# Side-chain replacements in a minibinder against a Micromonospora SDR family oxidoreductase

The target is an SDR family oxidoreductase from Micromonospora.

Target sequence: MRGRVAVVTGAGSGIGLAVARRLADEGAEVVSADLDVSACVGVPVTADLGTPAGVAAVVREVTSRYGGADVLVNNVALAPYRDAFTDIDDAAWQRTWDVNVMSCVRLCRALVPLMVERGGGSVVTIGSEAARHPKPHMLDYAVSKAALLSLAKGLALEYGSRGVRVNTVAPGPTRTATMDAYLESVALRLGIDVSAAADHVVHELRRLPLGRMNEPEDVAEVVLFLAGDRSRQVTGSEYAVNGGSTASM

Starting binder sequence: MSEKLKELMELLEILKKAEVGGLDEDEMKTIKDLAREVIEAGDDDPEMIEKAIKIVKKVLKNSYGYN

The two are predicted to dock like this:
């Protein structure tokens, strides 16, 4: 990654932070965008990526410093819980769409042409199992993640001849702060410690074939592969990183 | 009712409306169910009320910027 410029969204925590760190460790210049950038690596940009102004702030920083980007990792997302489909009003649909889909559309629209001018690039979108396996109570999120699969394929087909690859990583259960809070809740309800709660979730509730949840770094390794030259024949693809969580192909 | 119990009740109402990333439906339901069960038990277990408060606050703190 030496000499390459990477933009990572949602880079303040969880998977996004792990991706930003991993790319920086490989020598990339990283622009990290989030609402809270206090933990970020590289060049921090505080922005609401659900807005045109937030995206413009990121694009301005990238273009003024580097003239463009070589890698774009679209990781920012909302995943709101909904009691019922009928509770998802128009504003709720629009906000989820603006953050999850329009952030990616707007960043790609600004940065992919600059990747072409720089001789090529890689766009990696962080998807979800929910794109293909929607669950109750998260339908607006699931719809948004399905839209990102179509967007990634369309961009891959359009820009492949100009050296831009576009791929999706679909994580499964991942040890983030929010997942840790869930595991703590399981521990309290069952009267067991958190380590035993994690084992219970992995082996009894989720029944993960590989016997553990992702660390954020497990996802970041696949993102690094897709960002770099070792995946030069990979475009328009979706990579599950989920310990075998879904039975479908 | 204690001030901590009132705090947990308020946090649960906030959690019901929050845009929280990174958990699926069953995981979020588990957290909400824990908070509800602790509230229903009342002030008989102040340590459990504190633990539930910490869990709900951790979830609310991580509302945007995850996968």
């Amino acid at each position: 990654m030496r000499g390459r410029v990477a933009v990572v969204t949602g880079a303040g925590s969880g998977i996004g932070l792990a991706v930003a760190r991993r790319l920086a460790d490989e020598g990339a210049e990283v622009v990290s965008a989030d609402l809270d950038v206090s933990a970020c690596v590289g060049v921090p940009v505080t922005a609401d990526l659900g807005t045109p102004a937030g995206v413009a702030a990121v694009v301005r920083e990238v273009t003024s410093r580097y003239g463009g980007a070589d890698v774009l990792v679209n990781n920012v997302a909302l995943a709101p819980y909904r009691d019922a489909f009928t509770d998802i009003d128009d504003a709720a649909w629009q906000r989820t769409w603006d953050v999850n889909v329009m952030s990616c559309v707007r960043l790609c629209r600004a940065l992919v042409p600059l990747m072409v001018e720089r001789g090529g690039g890689s766009v990696v979108t962080i998807g979800s199992e929910a794109a293909r396996h929607p669950k109750p109570h998260m339908l607006d999120y699931a719809v948004s993640k399905a839209a990102l699969l179509s967007l990634a394929k369309g961009l891959a087909l359009e820009y492949g001849s100009r050296g831009v690859r576009v791929n999706t990583v679909a994580p499964g259960p991942t040890r983030t702060a929010t997942m840790d809070a869930y595991l703590e809740s399981v521990a309290l309800r069952l009267g067991i410690d958190v380590s035993a709660a994690a084992d219970h979730v992995v082996h009894e509730l989720r029944r993960l074939p590989l016997g553990r949840m992702n660390e954020p770094e497990d996802v970041a390794e696949v993102v690094l592969f897709l960002a770099g030259d070792r995946s030069r024949q990979v475009t328009g693809s979706e990579y599950a990183v989920n310990g075998g969580s879904t039975a479908s192909m | 009712m204690s001030e901590k119990l009132k705090e947990l009740m308020e946090l649960l109402e906030i959690l019901k409306k929050a845009e929280v990333g990174g958990l699926d439906e069953d995981e979020m339901k588990t957290i909400k169910d824990l908070a509800r069960e602790v509230i229903e038990a009342g002030d008989d277990d102040p340590e459990m009320i504190e633990k539930a408060i910490k869990i709900v606050k951790k979830v609310l703190k991580n509302s945007y910027g995850y996968n």

All structures and binding outcomes are computed predictions, untested by experiment.

## Round 1: V20R/L34A

Binder V20, in a loop, grazes target A79, P80 and T178, while L34 in helix 2 rests against target S185, L188 and R189. There is reason to expect that V20R/L34A weakens binding, so the starting design remains the parent sequence, the best design so far. The variant cannot be placed reliably on the target. Alanine may give up useful packing, or arginine may crowd the loop.

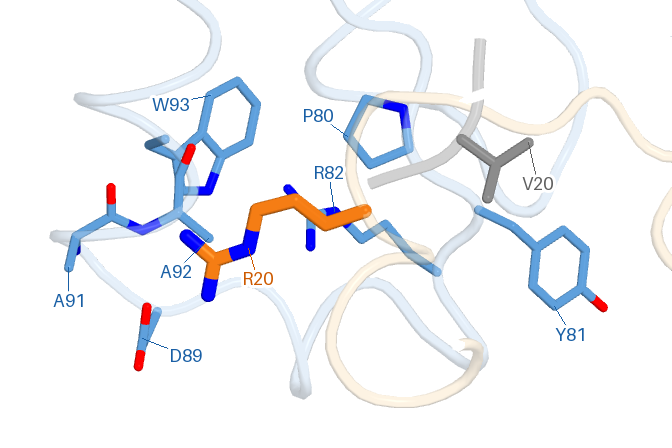
Binder V20R overlaid on the parent pose near target P80, Y81 and W93, with the old side chain gray, the new one orange and target residues blue. Only one of the repeated predictions is pictured each time, with dashes for its possible hydrogen bonds; some don't hold up in repeat predictions, and the text doesn't count them.

## Round 2: E25N

Binder E25, early in helix 2, lies against target Y81, P136 and H137. Predicted affinity after E25N stands about level with that of the parent sequence, which is kept. Asparagine retains those contacts, reaches target M138 and hydrogen bonds to the backbone of target P136. The negative charge appears dispensable, and the added contacts bring no evident benefit.

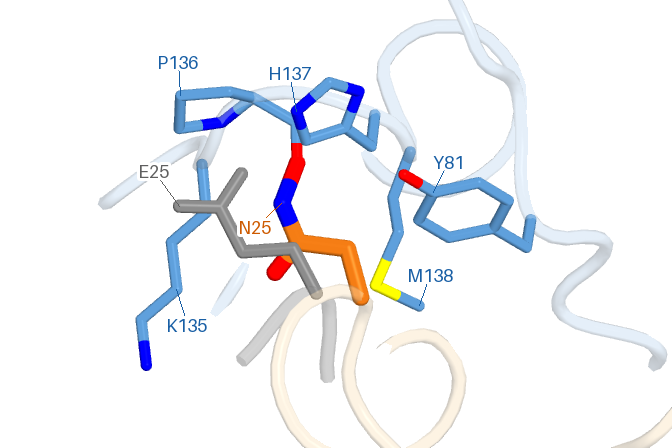
Binder E25N with target Y81, P136, H137 and M138.

## Round 3: T30R/I55K

Binder T30 in helix 2 touches target Y182, and I55 in helix 3 sits among target A181, E184, S185 and L188. T30R/I55K leaves the binder's modelled hold looser than in the parent sequence and is dropped. No dependable bound structure emerges. Burying a charge in place of isoleucine is a plausible cost, although the long arginine could also contribute.

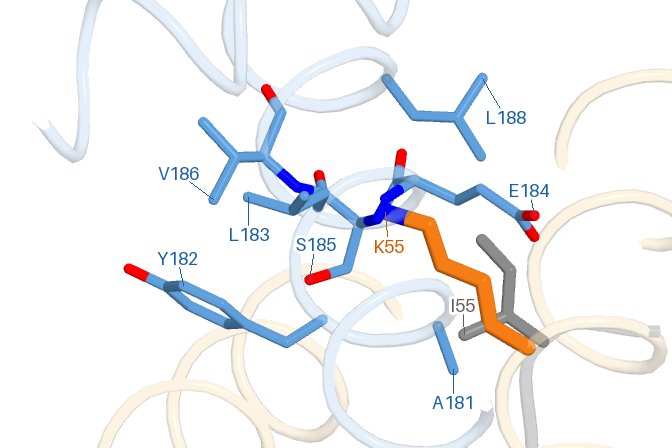
Binder I55K overlaid on the parent pose, with target A181, E184, S185 and L188.

## Round 4: I55H/Y64F

Binder I55 covers the target helix around A181. Y64, in the binder's terminal loop, contacts target L35, V76, L78 and V99 and hydrogen bonds to target D48 and the L49 backbone. I55H/Y64F is expected to weaken binding, and the parent sequence stays. The variant's placement is uncertain. Histidine may suit a hydrophobic contact poorly, and phenylalanine lacks tyrosine's hydrogen-bonding hydroxyl, but these effects cannot be separated.

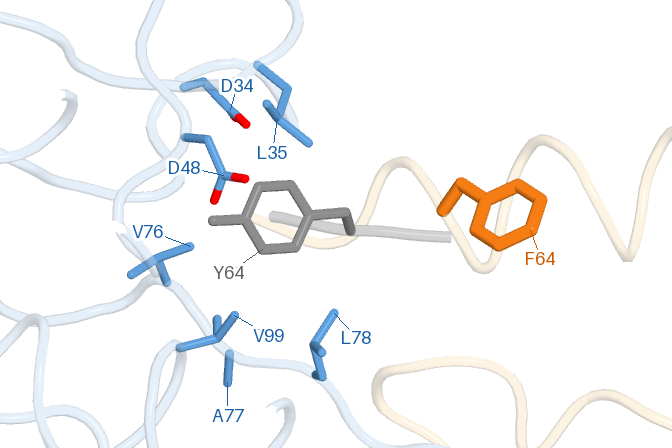
Binder Y64F overlaid on the parent pose, with target L35, D48, V76 and V99.

## Round 5: T30N/D44S

Binder T30 leans on target Y182, whereas binder loop residue D44 has no lasting target contact. Computed affinity after T30N/D44S stands above that of the parent sequence, and both replacements are carried forward. N30 still meets target Y182 and hydrogen bonds to target S185 through side chain and backbone. Nearby, binder D33 gains a salt bridge to target R189. This makes T30N the likelier contributor, although it is not tested alone.

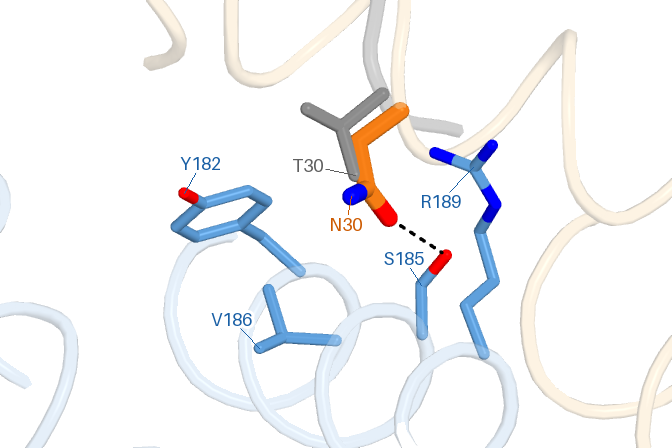
Binder T30N with target Y182, S185, V186 and R189.

## Round 6: L23F/E25N/N30D

Binder loop residue L23 contacts target T178 and Y182, and binder E25 meets target Y81, P136 and H137, hydrogen bonding to the last. Binder N30 engages target Y182 and S185. L23F/E25N/N30D leaves the predicted hold far looser, so the parent sequence is kept. The new contacts cannot be assigned. Because E25N alone is neutral in round 2, suspicion falls on the bulk of phenylalanine or on aspartate, which adds charge and removes a hydrogen bond donor.

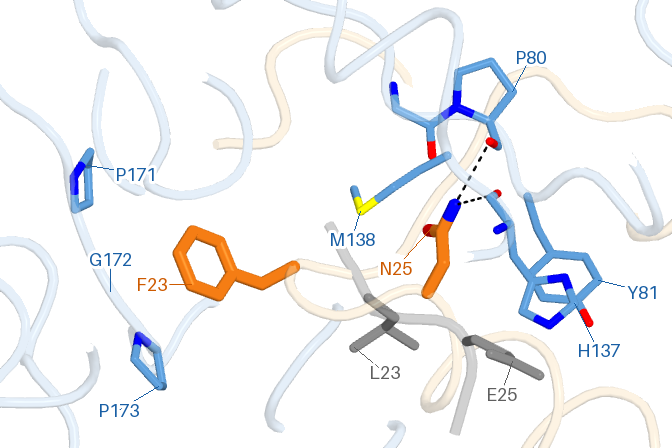
Binder E25N and L23F with target P80, Y81, H137, M138 and P173.

## Round 7: G22F/M28L/K58F

Binder loop residue G22 brushes target A79, and M28 in helix 2 contacts target Y81. K58 in helix 3 lies along target A177 and A181 and pairs with target E184. There is reason to expect that G22F/M28L/K58F makes binding much weaker, and the set is discarded. Modelling yields no trustworthy complex. Possible causes include a loop strained by losing glycine, a poorer fit of branched leucine and removal of the salt bridge.

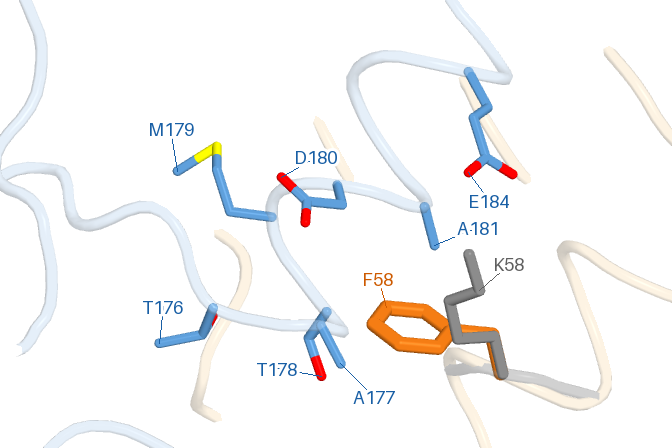
Binder K58F overlaid on the parent pose, with target A177, A181 and E184.

## Round 8: N30S/N62F/N67Q

Binder N30 hydrogen bonds to target S185. N62 in helix 3 skims target S13, A177 and T178, and the binder's terminal N67 sits loosely near target residues including I15, N75 and Y141. Predicted affinity after N30S/N62F/N67Q stands below that of the parent sequence, which is retained. S30 keeps the side-chain bond to target S185 but loses the backbone one. F62 settles against its target neighbours, and Q67 forms a backbone hydrogen bond with target I15. Given these gains, the contacts do not readily explain the decline.

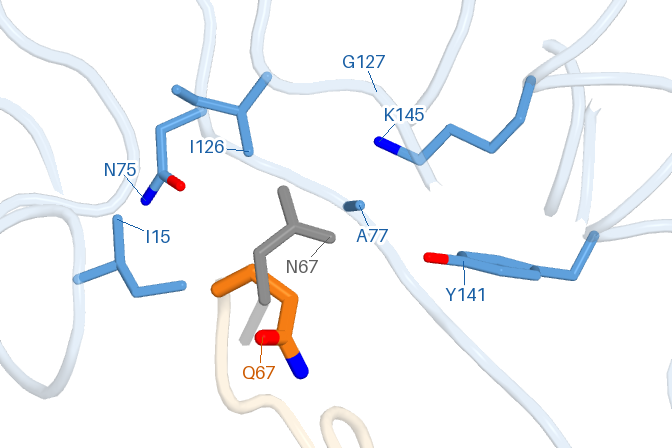
Binder N67Q with target I15, N75, Y141 and K145.

## Round 9: N30F/N62H/Y66G

Binder N30 engages target Y182 and S185, binder N62 lightly touches the target around A177, and binder loop residue Y66 pairs backbone to backbone with target A77. N30F/N62H/Y66G leaves the modelled hold about as it was, and the parent sequence stays. F30 spreads over target Y182, S185, V186 and R189, H62 meets target A177, and G66 only grazes target N75. Binder V20 gains a backbone bond to target A79, while binder E19 and D33 lose target P80 and R189, respectively. Gains and losses may cancel.

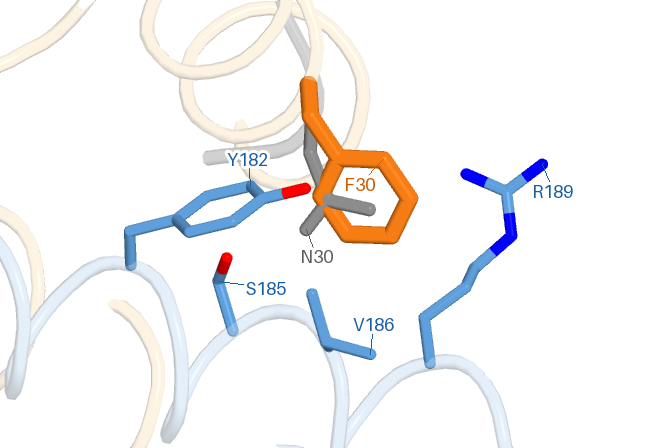
Binder N30F with target Y182, S185, V186 and R189.

## Round 10: D24L/D33L/Y66A

Binder D24, in a loop, and D33, in helix 2, form salt bridges with target K135 and R189, respectively. Binder Y66 bonds to the backbone of target A77. D24L/D33L/Y66A is expected to make binding weaker than in the parent sequence and is not adopted. L24 touches target R206, L33 target R189 and A66 target A77, but the salt bridges and the backbone bond are gone. Nonpolar contact may be a poor substitute beside these charged target residues.

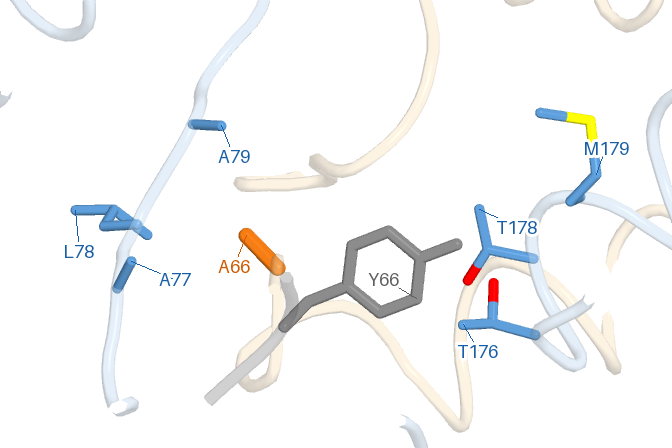
Binder Y66A with target A77, L78, A79 and T178.

## Round 11: L23V/M28Q/N67G

Binder L23 rests on target T178 and Y182, binder M28 on target Y81, and binder N67 lies near target N75. Computed affinity after L23V/M28Q/N67G falls below that of the parent sequence, which is kept. V23 no longer reaches target Y182. Q28 hydrogen bonds to the target backbone at A79 and Y81, and the G67 backbone bonds to target N75. The new polar contacts may not repay the reduced hydrophobic packing.

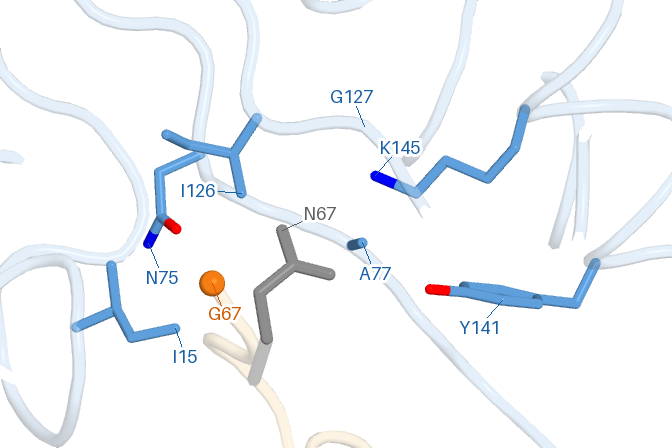
Binder N67G with target I15, N75, A77 and Y141.

## Round 12: I53V

Binder I53, in helix 3, makes no persistent contact with the target. I53V leaves the predicted hold essentially as it was and is not carried forward. Valine also stays off the interface, although binder K58 loses its contact with target A177. Removing a methyl group away from the binding surface probably matters little.

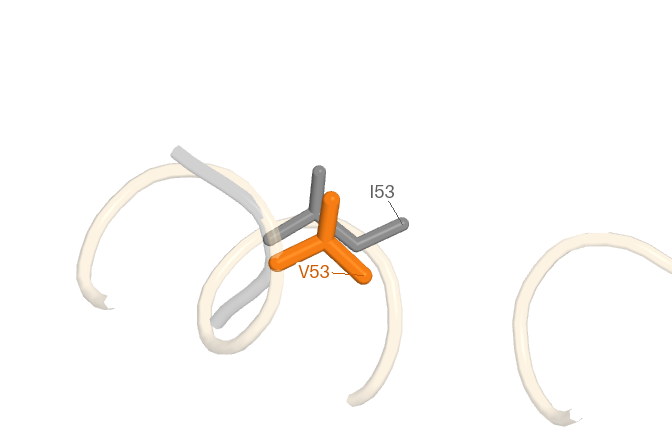
Binder I53V, with no target residue close enough to draw.

## Round 13: N62H

Binder N62 makes only glancing contact with target S13, A177 and T178. There is reason to expect that N62H strengthens binding, and the variant becomes the parent sequence. Histidine packs against target A177 and T178. Its flat, polar ring plausibly fills space that asparagine leaves open. The rings tried here in rounds 8 and 9 come with other replacements, which may mask a benefit.

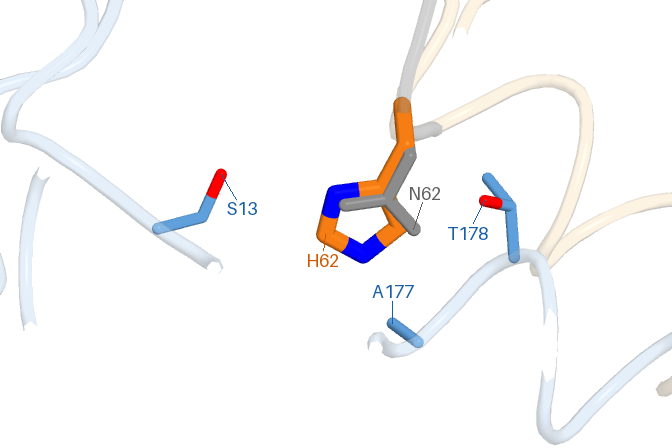
Binder N62H with target S13, A177 and T178.

## Round 14: N30F

Binder N30 touches target Y182 and hydrogen bonds to target S185. Predicted affinity after N30F stands below that of the parent sequence, so asparagine stays. Phenylalanine covers target Y182, S185, V186 and R189, but the hydrogen bonds disappear, as does the salt bridge from binder D33 to target R189. Polar pairing seems worth more here than broader coverage. This cost may also offset N62H in round 9.

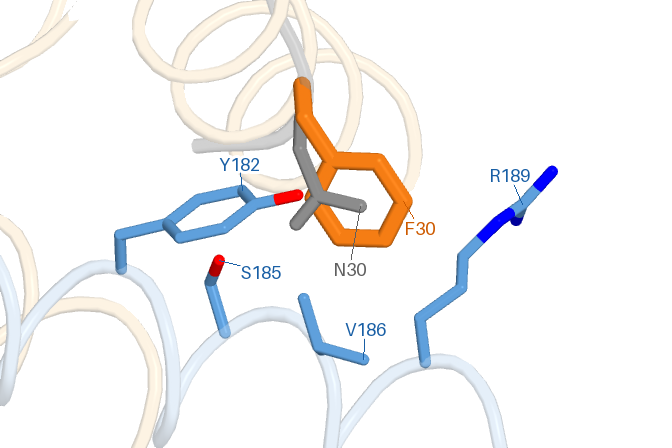
Binder N30F beside target Y182, S185, V186 and R189.

## Round 15: K32I/M48K/I49A

Binder K32 in helix 2 just reaches target Y81. In helix 3, binder M48 contacts target L188, and binder I49 has no steady target partner. K32I/M48K/I49A leaves the modelled hold far tighter, and all three replacements enter the parent sequence. I32 packs against target Y81, K48 still meets target L188, and A49 remains off the interface.

Binder E25 and M28 now reach target M138, and binder D26 takes over from D24 in pairing with target K135. Binder E25 loses target Y81, and binder N30 loses its backbone bond to target S185. Hydrophobic cover of target Y81 and a small resettling of helix 2 may explain the gain, but no single replacement can be credited.

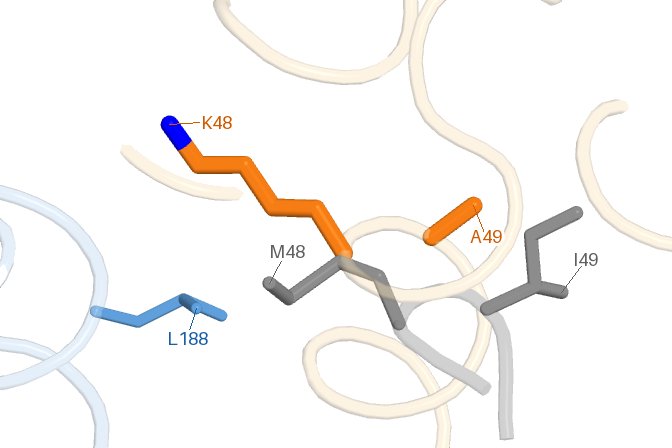
Binder M48K and I49A with target L188.

## Round 16: E25A/E40A/Y64R

Binder E25 contacts target K135, H137 and M138, while E40 in helix 2 has no stable target contact. Binder Y64 lies among target L35, V76, L78 and V99 and bonds to target D48. E25A/E40A/Y64R is expected to strengthen binding and gives the new parent sequence. A25 keeps only target M138, and R64 merely brushes target D34 and L35. Binder D26 and K29 gain packing against target K135 and H137, respectively, while binder D24 approaches the like-charged target E129. Alanine may let helix 2 sit closer, but with the tyrosine contacts lost, the gain is only partly explained.

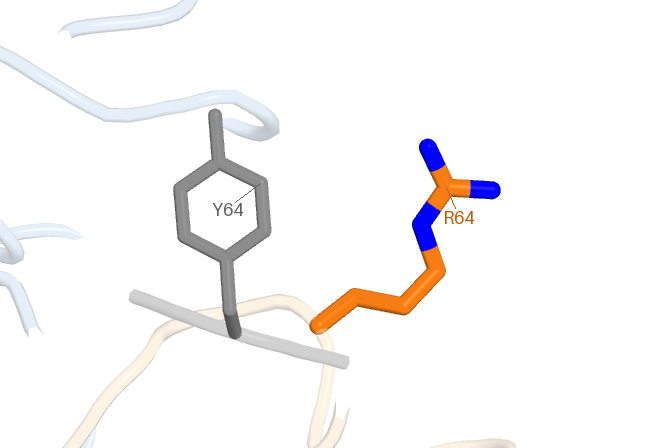
Binder Y64R, with the old binder overlaid on the new pose and no target residue close enough to draw.

## Round 17: M28I

Binder M28 lies against target Y81 and M138. Computed affinity after M28I stands below that of the parent sequence, so methionine is retained. Isoleucine touches the same residues, but binder K16 loses its salt bridge to target D83 and binder E19 its packing on target R95. Binder D24 moves from target E129 back to target K135, apparently without compensating. A rigid, branched side chain may seat this region less well than flexible methionine.

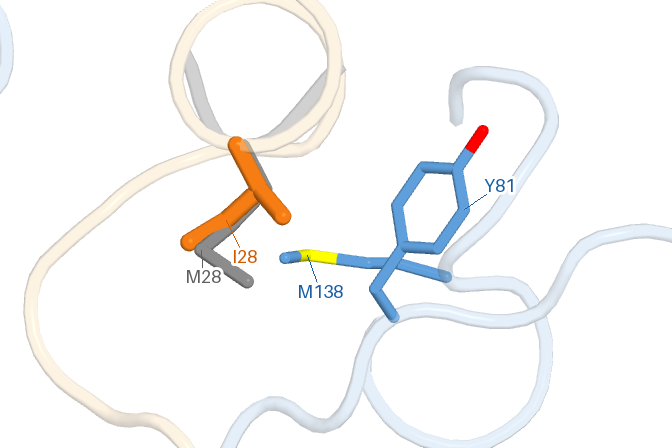
Binder M28I with target Y81 and M138.

## Round 18: V20L/A25L

Binder V20 shares a backbone hydrogen bond with target A79, and binder A25 touches target M138. V20L/A25L leaves the predicted hold far looser than in the parent sequence and is rejected. L20 preserves the backbone bond, and L25 spans target K135 through M138. However, binder L23, D26 and M28 lose their packing on target Y182, K135 and M138, respectively. Leucine at position 25 may wedge its neighbours away, although V20L could share the blame.

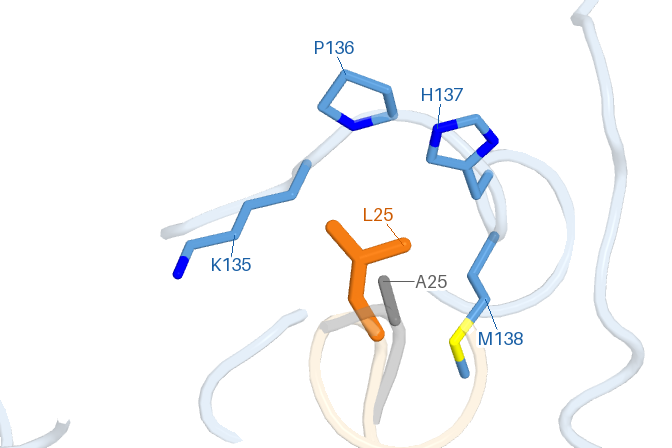
Binder A25L with target K135, P136, H137 and M138.

## Final design: E25A/T30N/K32I/E40A/D44S/M48K/I49A/N62H/Y64R

The best design is the one from round 16, which also carries the replacements of rounds 5, 13 and 15. It is predicted to bind far better than the starting design, and its interface is modelled with confidence.

Final binder sequence: MSEKLKELMELLEILKKAEVGGLDADEMKNIIDLAREVIAAGDSDPEKAEKAIKIVKKVLKHSRGYN

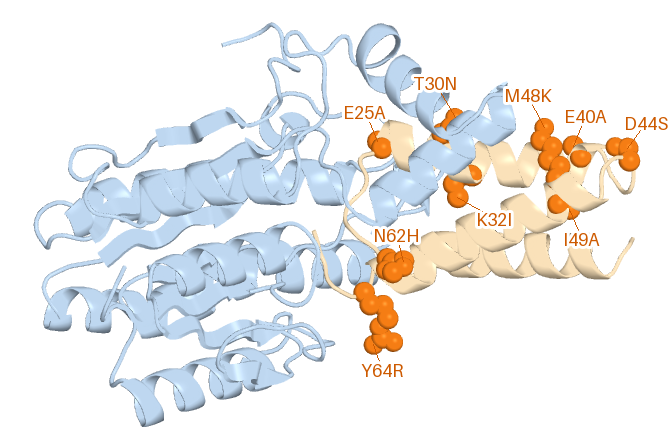
The whole final complex, with the target pale blue, the binder pale orange and side chains that differ from the start as orange spheres.

The predictions favor hydrophobic cover on two target patches. Binder L23, I31, L34 and I55 line the target helix around Y182, S185 and L188. Binder M28 and I32 cover target Y81, with methionine preferred to isoleucine at position 28. Beside these patches, the favored residues are a hydrogen-bonding asparagine at binder position 30, facing target S185, and a histidine at position 62, against target A177. A small alanine at binder position 25 belongs to the best combination.

Complementary charges surround this packing: binder K16 and R36 pair with target D83, E19 with target R95, D26 with target K135, D24 and E27 with target R206, E37 with target R189, and K58 with target E184. Binder V20 bonds to the backbone of target A79, and aromatic Y66 covers target L35, V76, A77 and L78.

The clearest replacements to avoid are N30F and M28I, each predicted to weaken binding on its own. Combined replacements argue more tentatively against leucine at binder position 25, resizing L23, shortening L34, making I55 polar and exchanging salt-bridging residues for hydrophobic ones. Broader contact by one side chain is generally not favored when its neighbours lose theirs.